# Tuning an antibody Fv against a GST N-terminal domain

The target is a GST N-terminal domain-containing protein from the Parcubacteria group.

Target sequence: MDYKLILYVKTDCPYCEKVRARAGELNITLEERNIAQMEYLDELMERGGKRQVPFLLDEERGVSMYESDDIIQYLEGRTSK

Starting Fv, with VH and VL each numbered sequentially: VH: QVQLVQSGAEVKKPGSSVKVSCKASGGSIIPGALSWVRQAPGQGLEWMGWISLSLDKTNYAQKFQGRVIITADESSNTAYMELNSLKSEDTAVYYCAKALIKLGISSGRIRLTPFDIWGQGTMVTVSS VL: DIVLTQTPLSLPVSLGDQASISCRSSQSLLDSDGLIFLHWYLQKPGQSPKLLIYKVSNRASGVPDRFSGSGSGTDFTLKISRVEAEDLGVYFCSQAEENGAVTFGAGTKLELK

This is the structural model for those sequences.
């Protein structure tokens, strides 16, 4: 499995669902990591610095970001080229 | 684990240019940003700028704007720093270092994570 | 145009001493997300710098727990609870700005009395 795009999420998260829906429209696969699991919360705190979701980590490009709207814009930019 | 290996020491005359290379091994040069940081003898660290192939973007410290050119070549997995119009004050060890990037796209924010991978350094001596 | 001022510039110690190094910024480092990208590096003689502490208080992998970082706003401190010979060298604080720029403090040399 190629884990190039990781999305940190929580259950019942409307902003996470917004990102997931847009990724589906763009035919982009996201590896979701639910922070209900302590190891994923620890990863989020290490990489992002605050307990906030959604948070995107693009390992291949070495880029991370918060905010569903920023994440969506980023995903759209990956496909528009 | 990614390692950064730099080109060898150089001796230059004032007014000339130097181009230092930084090759990544054990991983790709593409992720995040590759910075150049210099250290004059007995002095502290001074950030010069970075390049990000991921963002297709360069960023230069104001002090070096117009004299430094940072490039990278994905196919050779190598970054370069060229410093023009050399002066004796440019005598220093030049390091390459990698960081990741935290973005705020709508806000226009770009922030580097700390440098956790450093090259071995390249001594550049500018003698008059 | 953020300036980081480290004090002291030289810190003579005996092995086993507690050491404390200060880094003060010319303006608050609290960013728009409520985070502080203030880091500490150690450069041992003849070596490249190595990350010790990131984002004020987080130890990098493999860094012993005798190193701790603290601070907020403009004032930051690195402490070493019991100095060992391997801790000698120059310590730099560094900060990353939201415009992509990076700055370093001038360094603090930890050396034997």
């Amino acid at each position: 499995m190629d884990y190039k795009l990781i999305l940190y999420v929580k259950t019942d998260c409307p902003y996470c669902e917004k990102v997931r829906a847009r990724a589906g429209e763009l035919n982009i696969t996201l590896e979701e990591r639910n922070i209900a699991q302590m190891e994923y919360l620890d990863e989020l705190m290490e990489r992002g610095g605050k307990r906030q979701v959604p948070f995107l980590l693009d390992e291949e490009r070495g880029v991370s970001m918060y905010e569903s709207d920023d994440i969506i814009q980023y995903l759209e930019g990956r496909t528009s080229k | 684990q990614v390692q950064l290996v730099q080109s060898g020491a150089e001796v230059k005359k004032p007014g000339s240019s130097v181009k230092v290379s930084c090759k990544a091994s054990g991983g790709s040069i593409i992720p995040g940003a590759l910075s150049w940081v210099r250290q004059a003898p007995g002095q502290g660290l001074e950030w010069m700028g970075w390049i990000s192939l991921s963002l297709d973007k360069t960023n230069y410290a104001q002090k070096f704007q117009g004299r430094v050119i940072i490039t990278a070549d994905e196919s050779s997995n190598t970054a370069y720093m060229e410093l023009n119009s050399l002066k004796s004050e440019d005598t220093a060890v030049y390091y390459c270092a990698k960081a990741l990037i935290k973005l705020g796209i709508s806000s226009g924010r770009i922030r580097l994570t700390p440098f956790d991978i450093w090259g071995q350094g390249t001594m550049v001596t500018v003698s008059s | 145009d953020i300036v980081l001022t480290q004090t002291p510039l030289s810190l003579p110690v005996s092995l086993g001493d507690q050491a404390s190094i200060s880094c003060r910024s010319s303006q608050s480092l609290l960013d728009s997300d409520g985070l502080i990208f203030l880091h500490w590096y150690l450069q041992k003689p003849g070596q490249s710098p190595k990350l010790l502490i990131y984002k004020v208080s987080n130890r990098a992998s493999g860094v012993p727990d005798r190193f701790s970082g603290s601070g907020s706003g403009t004032d930051f401190t690195l402490k070493i609870s019991r100095v060992e010979a391997e801790d000698l060298g120059v310590y730099f604080c560094s900060q990353a700005e939201e415009n992509g720029a990076v700055t370093f403090g001038a360094g603090t040399k930890l050396e034997l009395k």

All structures and binding effects here are computed rather than measured, so they may be mistaken.

## Round 1: VH S106R

What happens when VH S106R puts an arginine in CDR-H3? Predicted binding is improved. The serine hydrogen-bonds to target D70. Arginine keeps the backbone hydrogen bond, and also packs against target D69 and D70 and forms salt bridges with both. A long, positive side chain appears to suit this acidic stretch of helix. The substitution is carried forward in the running best.

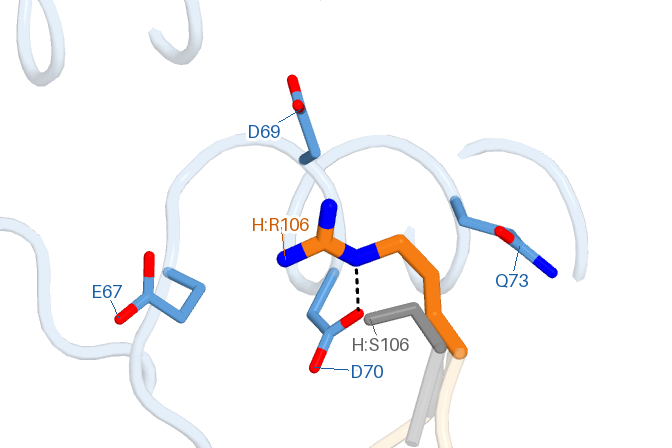
VH S106R beside target E67, D69, D70 and Q73, with the old side chain gray, the new one orange and target residues blue. In every panel, a dashed line is a polar contact in that particular model; the discussion ignores those that don't recur across predictions.

## Round 2: VH I101G and VH G104K

How does CDR-H3 respond to VH I101G together with VH G104K? The predicted loss is large, and neither is kept. VH I101 makes backbone hydrogen bonds with target G62 and S64, while VH G104 only grazes target D70. The variant cannot be placed reliably on the target. Glycine may loosen the backbone pairing, though the lysine could also be responsible.

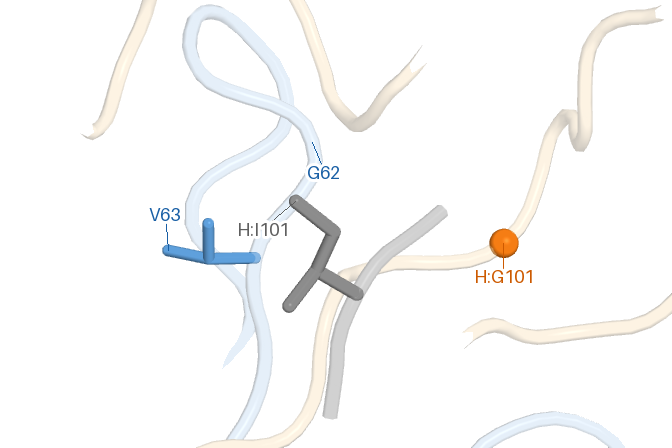
VH I101G, overlaid on the earlier pose, near target G62 and V63.

## Round 3: VH G104D

And if VH G104D is made alone? The modelled interaction gets much weaker. Aspartate brings a negative charge close to target D70, where glycine has none, so repulsion is a likely cause. Nearby, VH I105 loses its backbone hydrogen bond to target D70, and VH R106 stops packing against target D69. The running best stands.

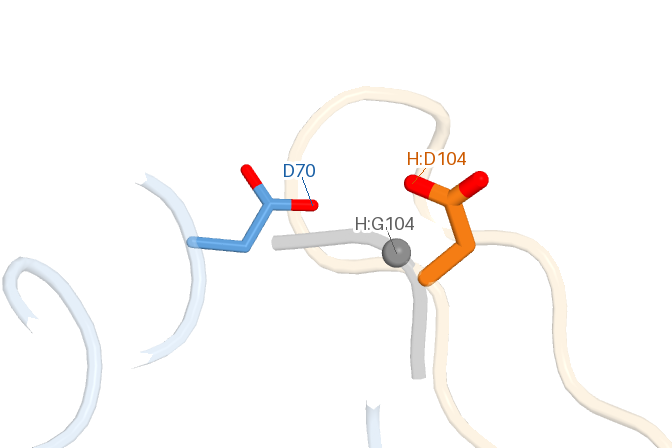
VH G104D next to target D70.

## Round 4: VH P31V and VH G104F

What comes of pairing VH P31V in CDR-H1 with VH G104F? The result is a large predicted gain, and both join the running best. The contacts do little to explain it. Proline packs against target E60, whereas valine only brushes target E59 through G62, and phenylalanine, like glycine, hardly meets target D70. Elsewhere, VH I101 gains packing against target V63. The loops may be better shaped, but neither substitution can be credited alone.

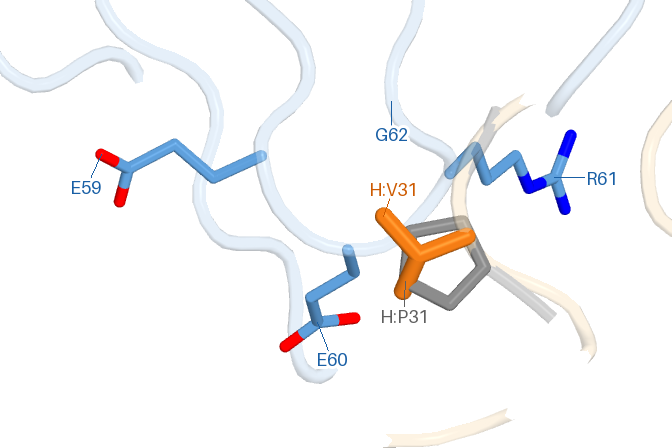
VH P31V with target E59, E60, R61 and G62.

## Round 5: VL D33N

What does removing a charge from CDR-L1 with VL D33N do? Predicted binding is sharply reduced. The aspartate packs against target K50 and forms a salt bridge with it, although it also lies near the negative target E67. Asparagine escapes that like charge but keeps only the backbone hydrogen bond to target K50, apparently a poor exchange. Aspartate stays.

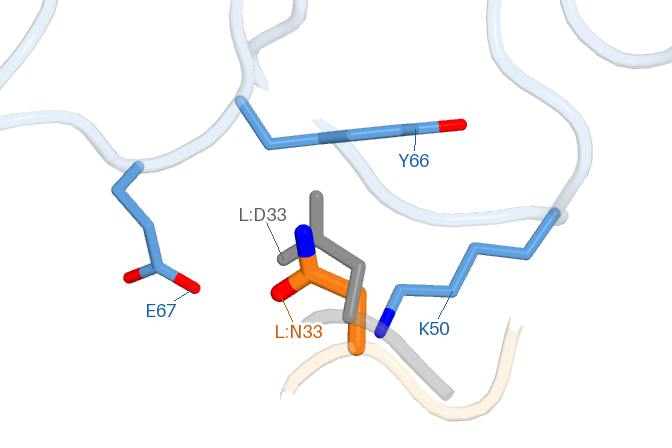
VL D33N among target K50, Y66 and E67.

## Round 6: VL D33Q

How does the longer amide of VL D33Q compare with aspartate? Predicted binding is essentially unchanged, and the running best stays as it is. Glutamine also gives up the salt bridge, but it packs against target Y66, while VL L35 gains contact with target K50. This packing, absent with asparagine, may make up for the missing charge.

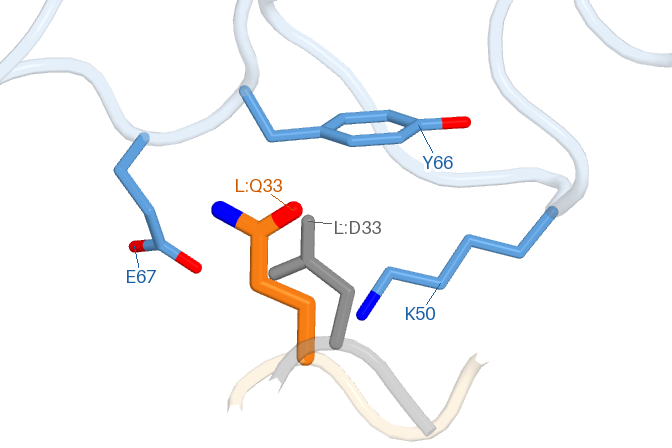
VL D33Q among target K50, Y66 and E67.

## Round 7: VH L103K and VL L35R

What if two leucines become positive, through VH L103K and VL L35R? The calculation strongly disfavors the pair and finds no dependable binding arrangement. VH L103 normally rests against target V63, M65 and Y74, and VL L35 against target G49. Burying lysine in the hydrophobic patch is plausibly costly, though its effect is not isolated. Both leucines remain.

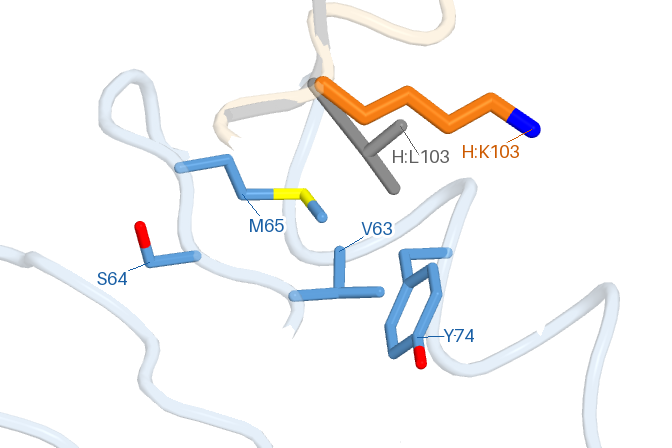
VH L103K with target V63, S64, M65 and Y74.

## Round 8: VH L100K and VL D33S

Where does combining VH L100K in CDR-H3 with VL D33S lead? It brings a predicted loss and is set aside. Lysine packs against target G62 as leucine does. Serine retains the backbone hydrogen bond to target K50 but loses the packing and salt bridge. That could account for the decline, although the lysine's share is unknown.

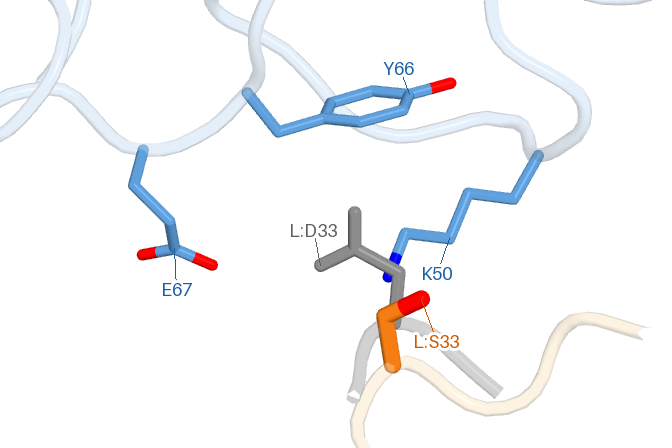
VL D33S near target K50, Y66 and E67.

## Round 9: VH L55F and VH K102N

How do VH L55F in CDR-H2 and VH K102N in CDR-H3 fare? The modelled interaction becomes far weaker, so both are dropped. The original residues only skim the target, whereas phenylalanine packs against target V63 and Y74 and asparagine hydrogen-bonds to target S64. However, VH S54 loses its hydrogen bond to the backbone of target R61. That loss or the removed positive charge may matter, but the contacts give no clear answer.

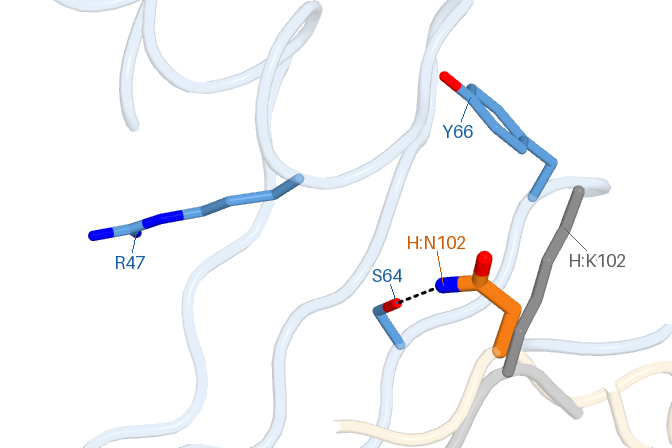
VH K102N beside target R47, S64 and Y66.

## Round 10: VH R106Q and VL L35V

What follows from VH R106Q with VL L35V? Predicted binding is greatly reduced, and the running best holds. Glutamine hydrogen-bonds to target D70 and Q73 but lacks arginine's salt bridges. Valine still packs against target G49, yet nearby VL D33 loses its salt bridge to target K50. Charge pairing disappears on both binder chains, and either site could contribute.

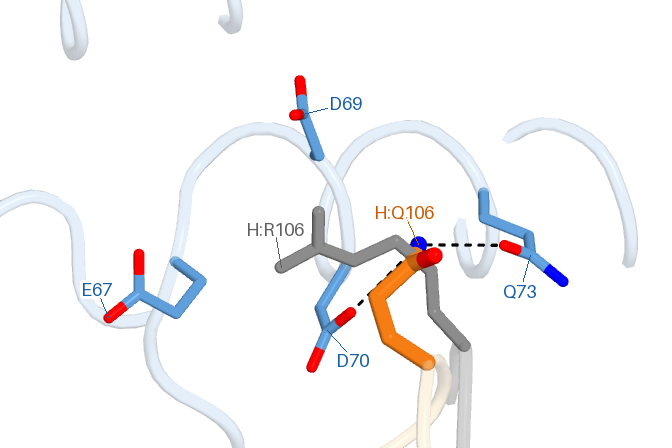
VH R106Q with target E67, D69, D70 and Q73.

## Round 11: VH S54D

What happens when VH S54D places an acid in CDR-H2, beside target R61? There is a large predicted loss, so serine is retained. Aspartate keeps the packing and forms a salt bridge with that arginine, but gives up serine's hydrogen bond to its backbone. A hydroxyl can donate a hydrogen bond and a carboxylate cannot, which may matter more here than opposite charges.

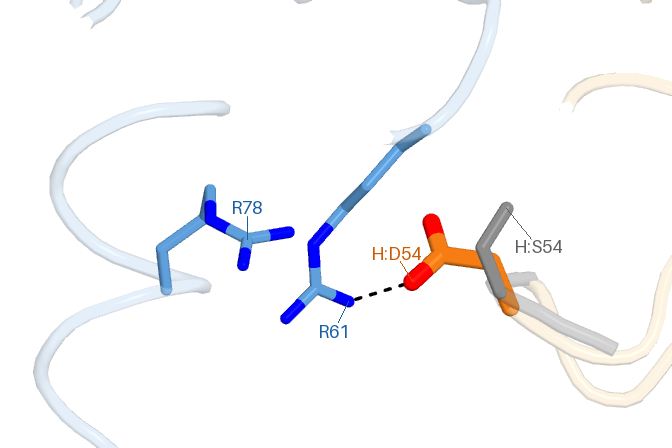
VH S54D near target R61 and R78.

## Round 12: VH I30T and VH F104L

How does the design take VH I30T in CDR-H1 plus VH F104L? The pair is heavily disfavored by the calculation and is discarded. Both positions have only marginal target contact before, and less afterward. Yet VH I105 loses its backbone hydrogen bond to target D70, and VH R106 its packing against target D69. Phenylalanine may support CDR-H3 indirectly, though the threonine cannot be ruled out as the cause.

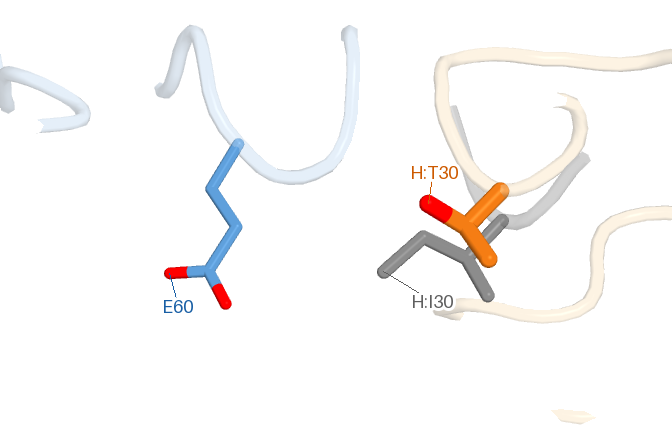
VH I30T alongside target E60.

## Round 13: VH I105R

What does another arginine near the acidic helix, VH I105R, bring? The modelled interaction is much weaker, with no trustworthy placement of the Fv. Isoleucine packs against target M65, D70, Q73 and Y74. Despite the nearby acid, this partly hydrophobic surface probably needs a compact, nonpolar side chain. Isoleucine stays.

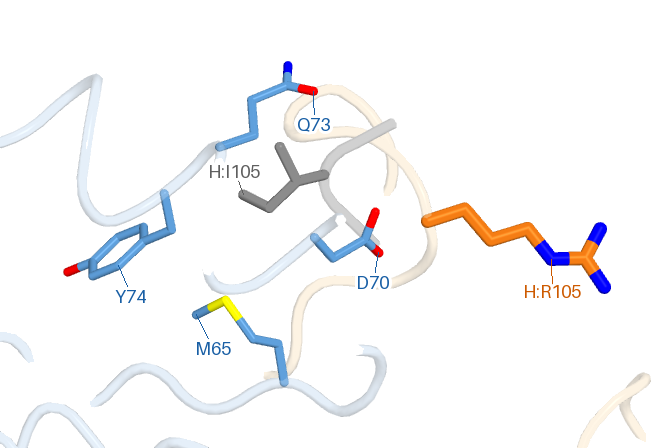
VH I105R, superimposed on the earlier pose, with target M65, D70, Q73 and Y74.

## Round 14: VH L100E and VH R106S

Suppose VH L100E accompanies a return to serine, VH R106S: what then? Predicted binding falls steeply, and neither is adopted. Glutamate keeps the packing against target G62 and adds a salt bridge to target R47, while serine surrenders those to target D69 and D70. Round 1 suggests that the reversal costs something, but glutamate's own effect is unresolved.

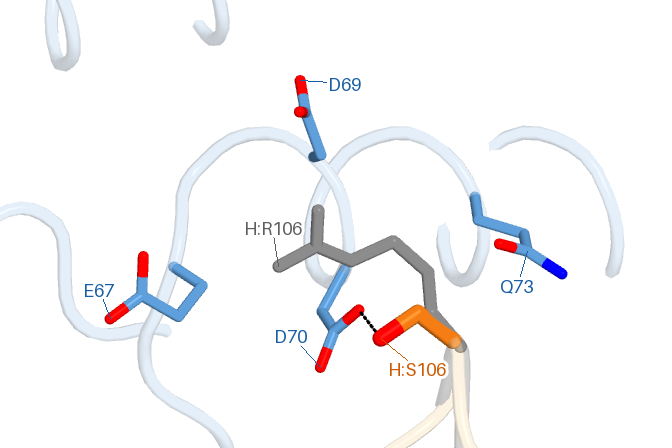
VH R106S beside target E67, D69, D70 and Q73.

## Round 15: VH I101R and VL L35V

What is the effect of VH I101R with VL L35V? A large predicted loss leaves the running best in place. VH I101 pairs with the target strand and packs against target V63, and VL L35 meets target G49. The variant's position is too uncertain to assign contacts. Arginine may disturb the strand pairing, but VL L35V also appears in round 10's loss.

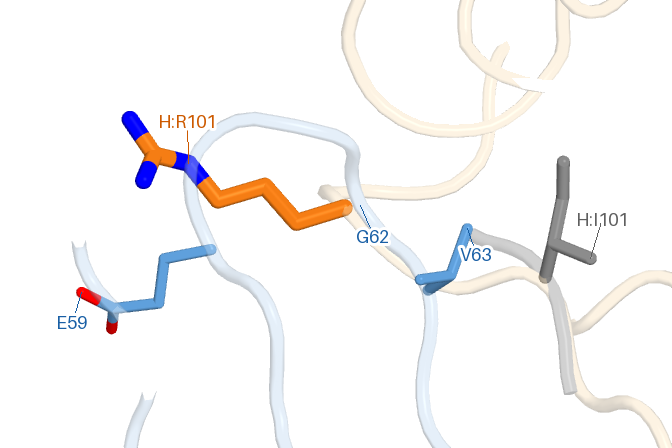
VH I101R, laid over the earlier pose, near target E59, G62 and V63.

## Round 16: VH K102R and VL N99S

How does VH K102R work out alongside VL N99S in CDR-L3? The modelled interaction gets stronger, and both are kept. Lysine only lightly touches target S64 and Y66. Arginine hydrogen-bonds to target S64 and the backbones of target R47 and G48, and packs against target G48 and F55. Its flat, donor-rich tip is the likelier source of the gain, since VL position 99 makes no lasting target contact with either side chain, but the two are not tested separately.

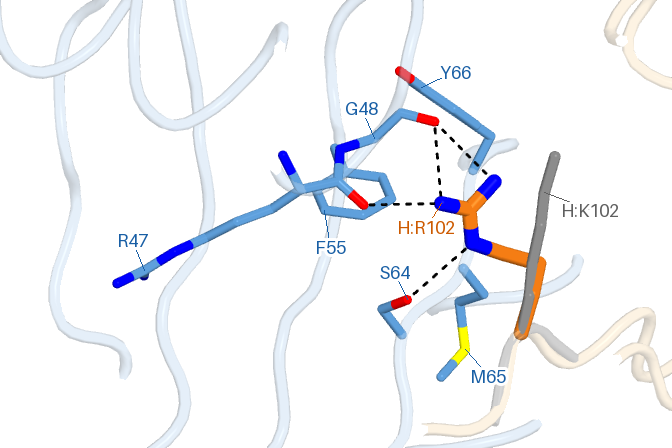
VH K102R among target R47, G48, F55, S64, M65 and Y66.

## The resulting design and what the target favors

The overall best comes from round 16. It carries VH P31V, K102R, G104F and S106R with VL N99S, and its predicted binding is much improved over the start.

Final sequences: VH: QVQLVQSGAEVKKPGSSVKVSCKASGGSIIVGALSWVRQAPGQGLEWMGWISLSLDKTNYAQKFQGRVIITADESSNTAYMELNSLKSEDTAVYYCAKALIRLFIRSGRIRLTPFDIWGQGTMVTVSS VL: DIVLTQTPLSLPVSLGDQASISCRSSQSLLDSDGLIFLHWYLQKPGQSPKLLIYKVSNRASGVPDRFSGSGSGTDFTLKISRVEAEDLGVYFCSQAEESGAVTFGAGTKLELK

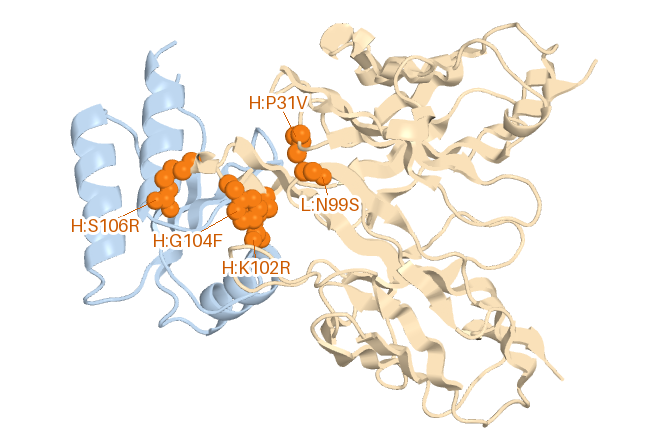
The whole final complex, with the target pale blue, the binder pale orange and side chains that differ from the start as orange spheres.

The predictions favor an interface built around CDR-H3, with VH I101 and VH L103 pairing backbone to backbone with the target strand at G62 and S64. They favor nonpolar side chains at VH 101, 103 and 105, covering target V63, M65 and Y74. Every variant with a positive charge at one of these positions shows a large predicted loss.

Around that core, the calculation prefers arginine at VH 106, facing target D69 and D70, and probably at VH 102, reaching the backbone of target R47 and G48. It prefers serine to aspartate at VH 54. At VL 33, aspartate paired with target K50 and glutamine packed against target Y66 do about equally well. VH V31 and VH F104 are favored as a pair despite little direct contact.

The predictions argue against an acid at VH 104 beside target D70, against short neutral side chains at VL 33, and against assuming that a new salt bridge repays the loss of an existing hydrogen bond.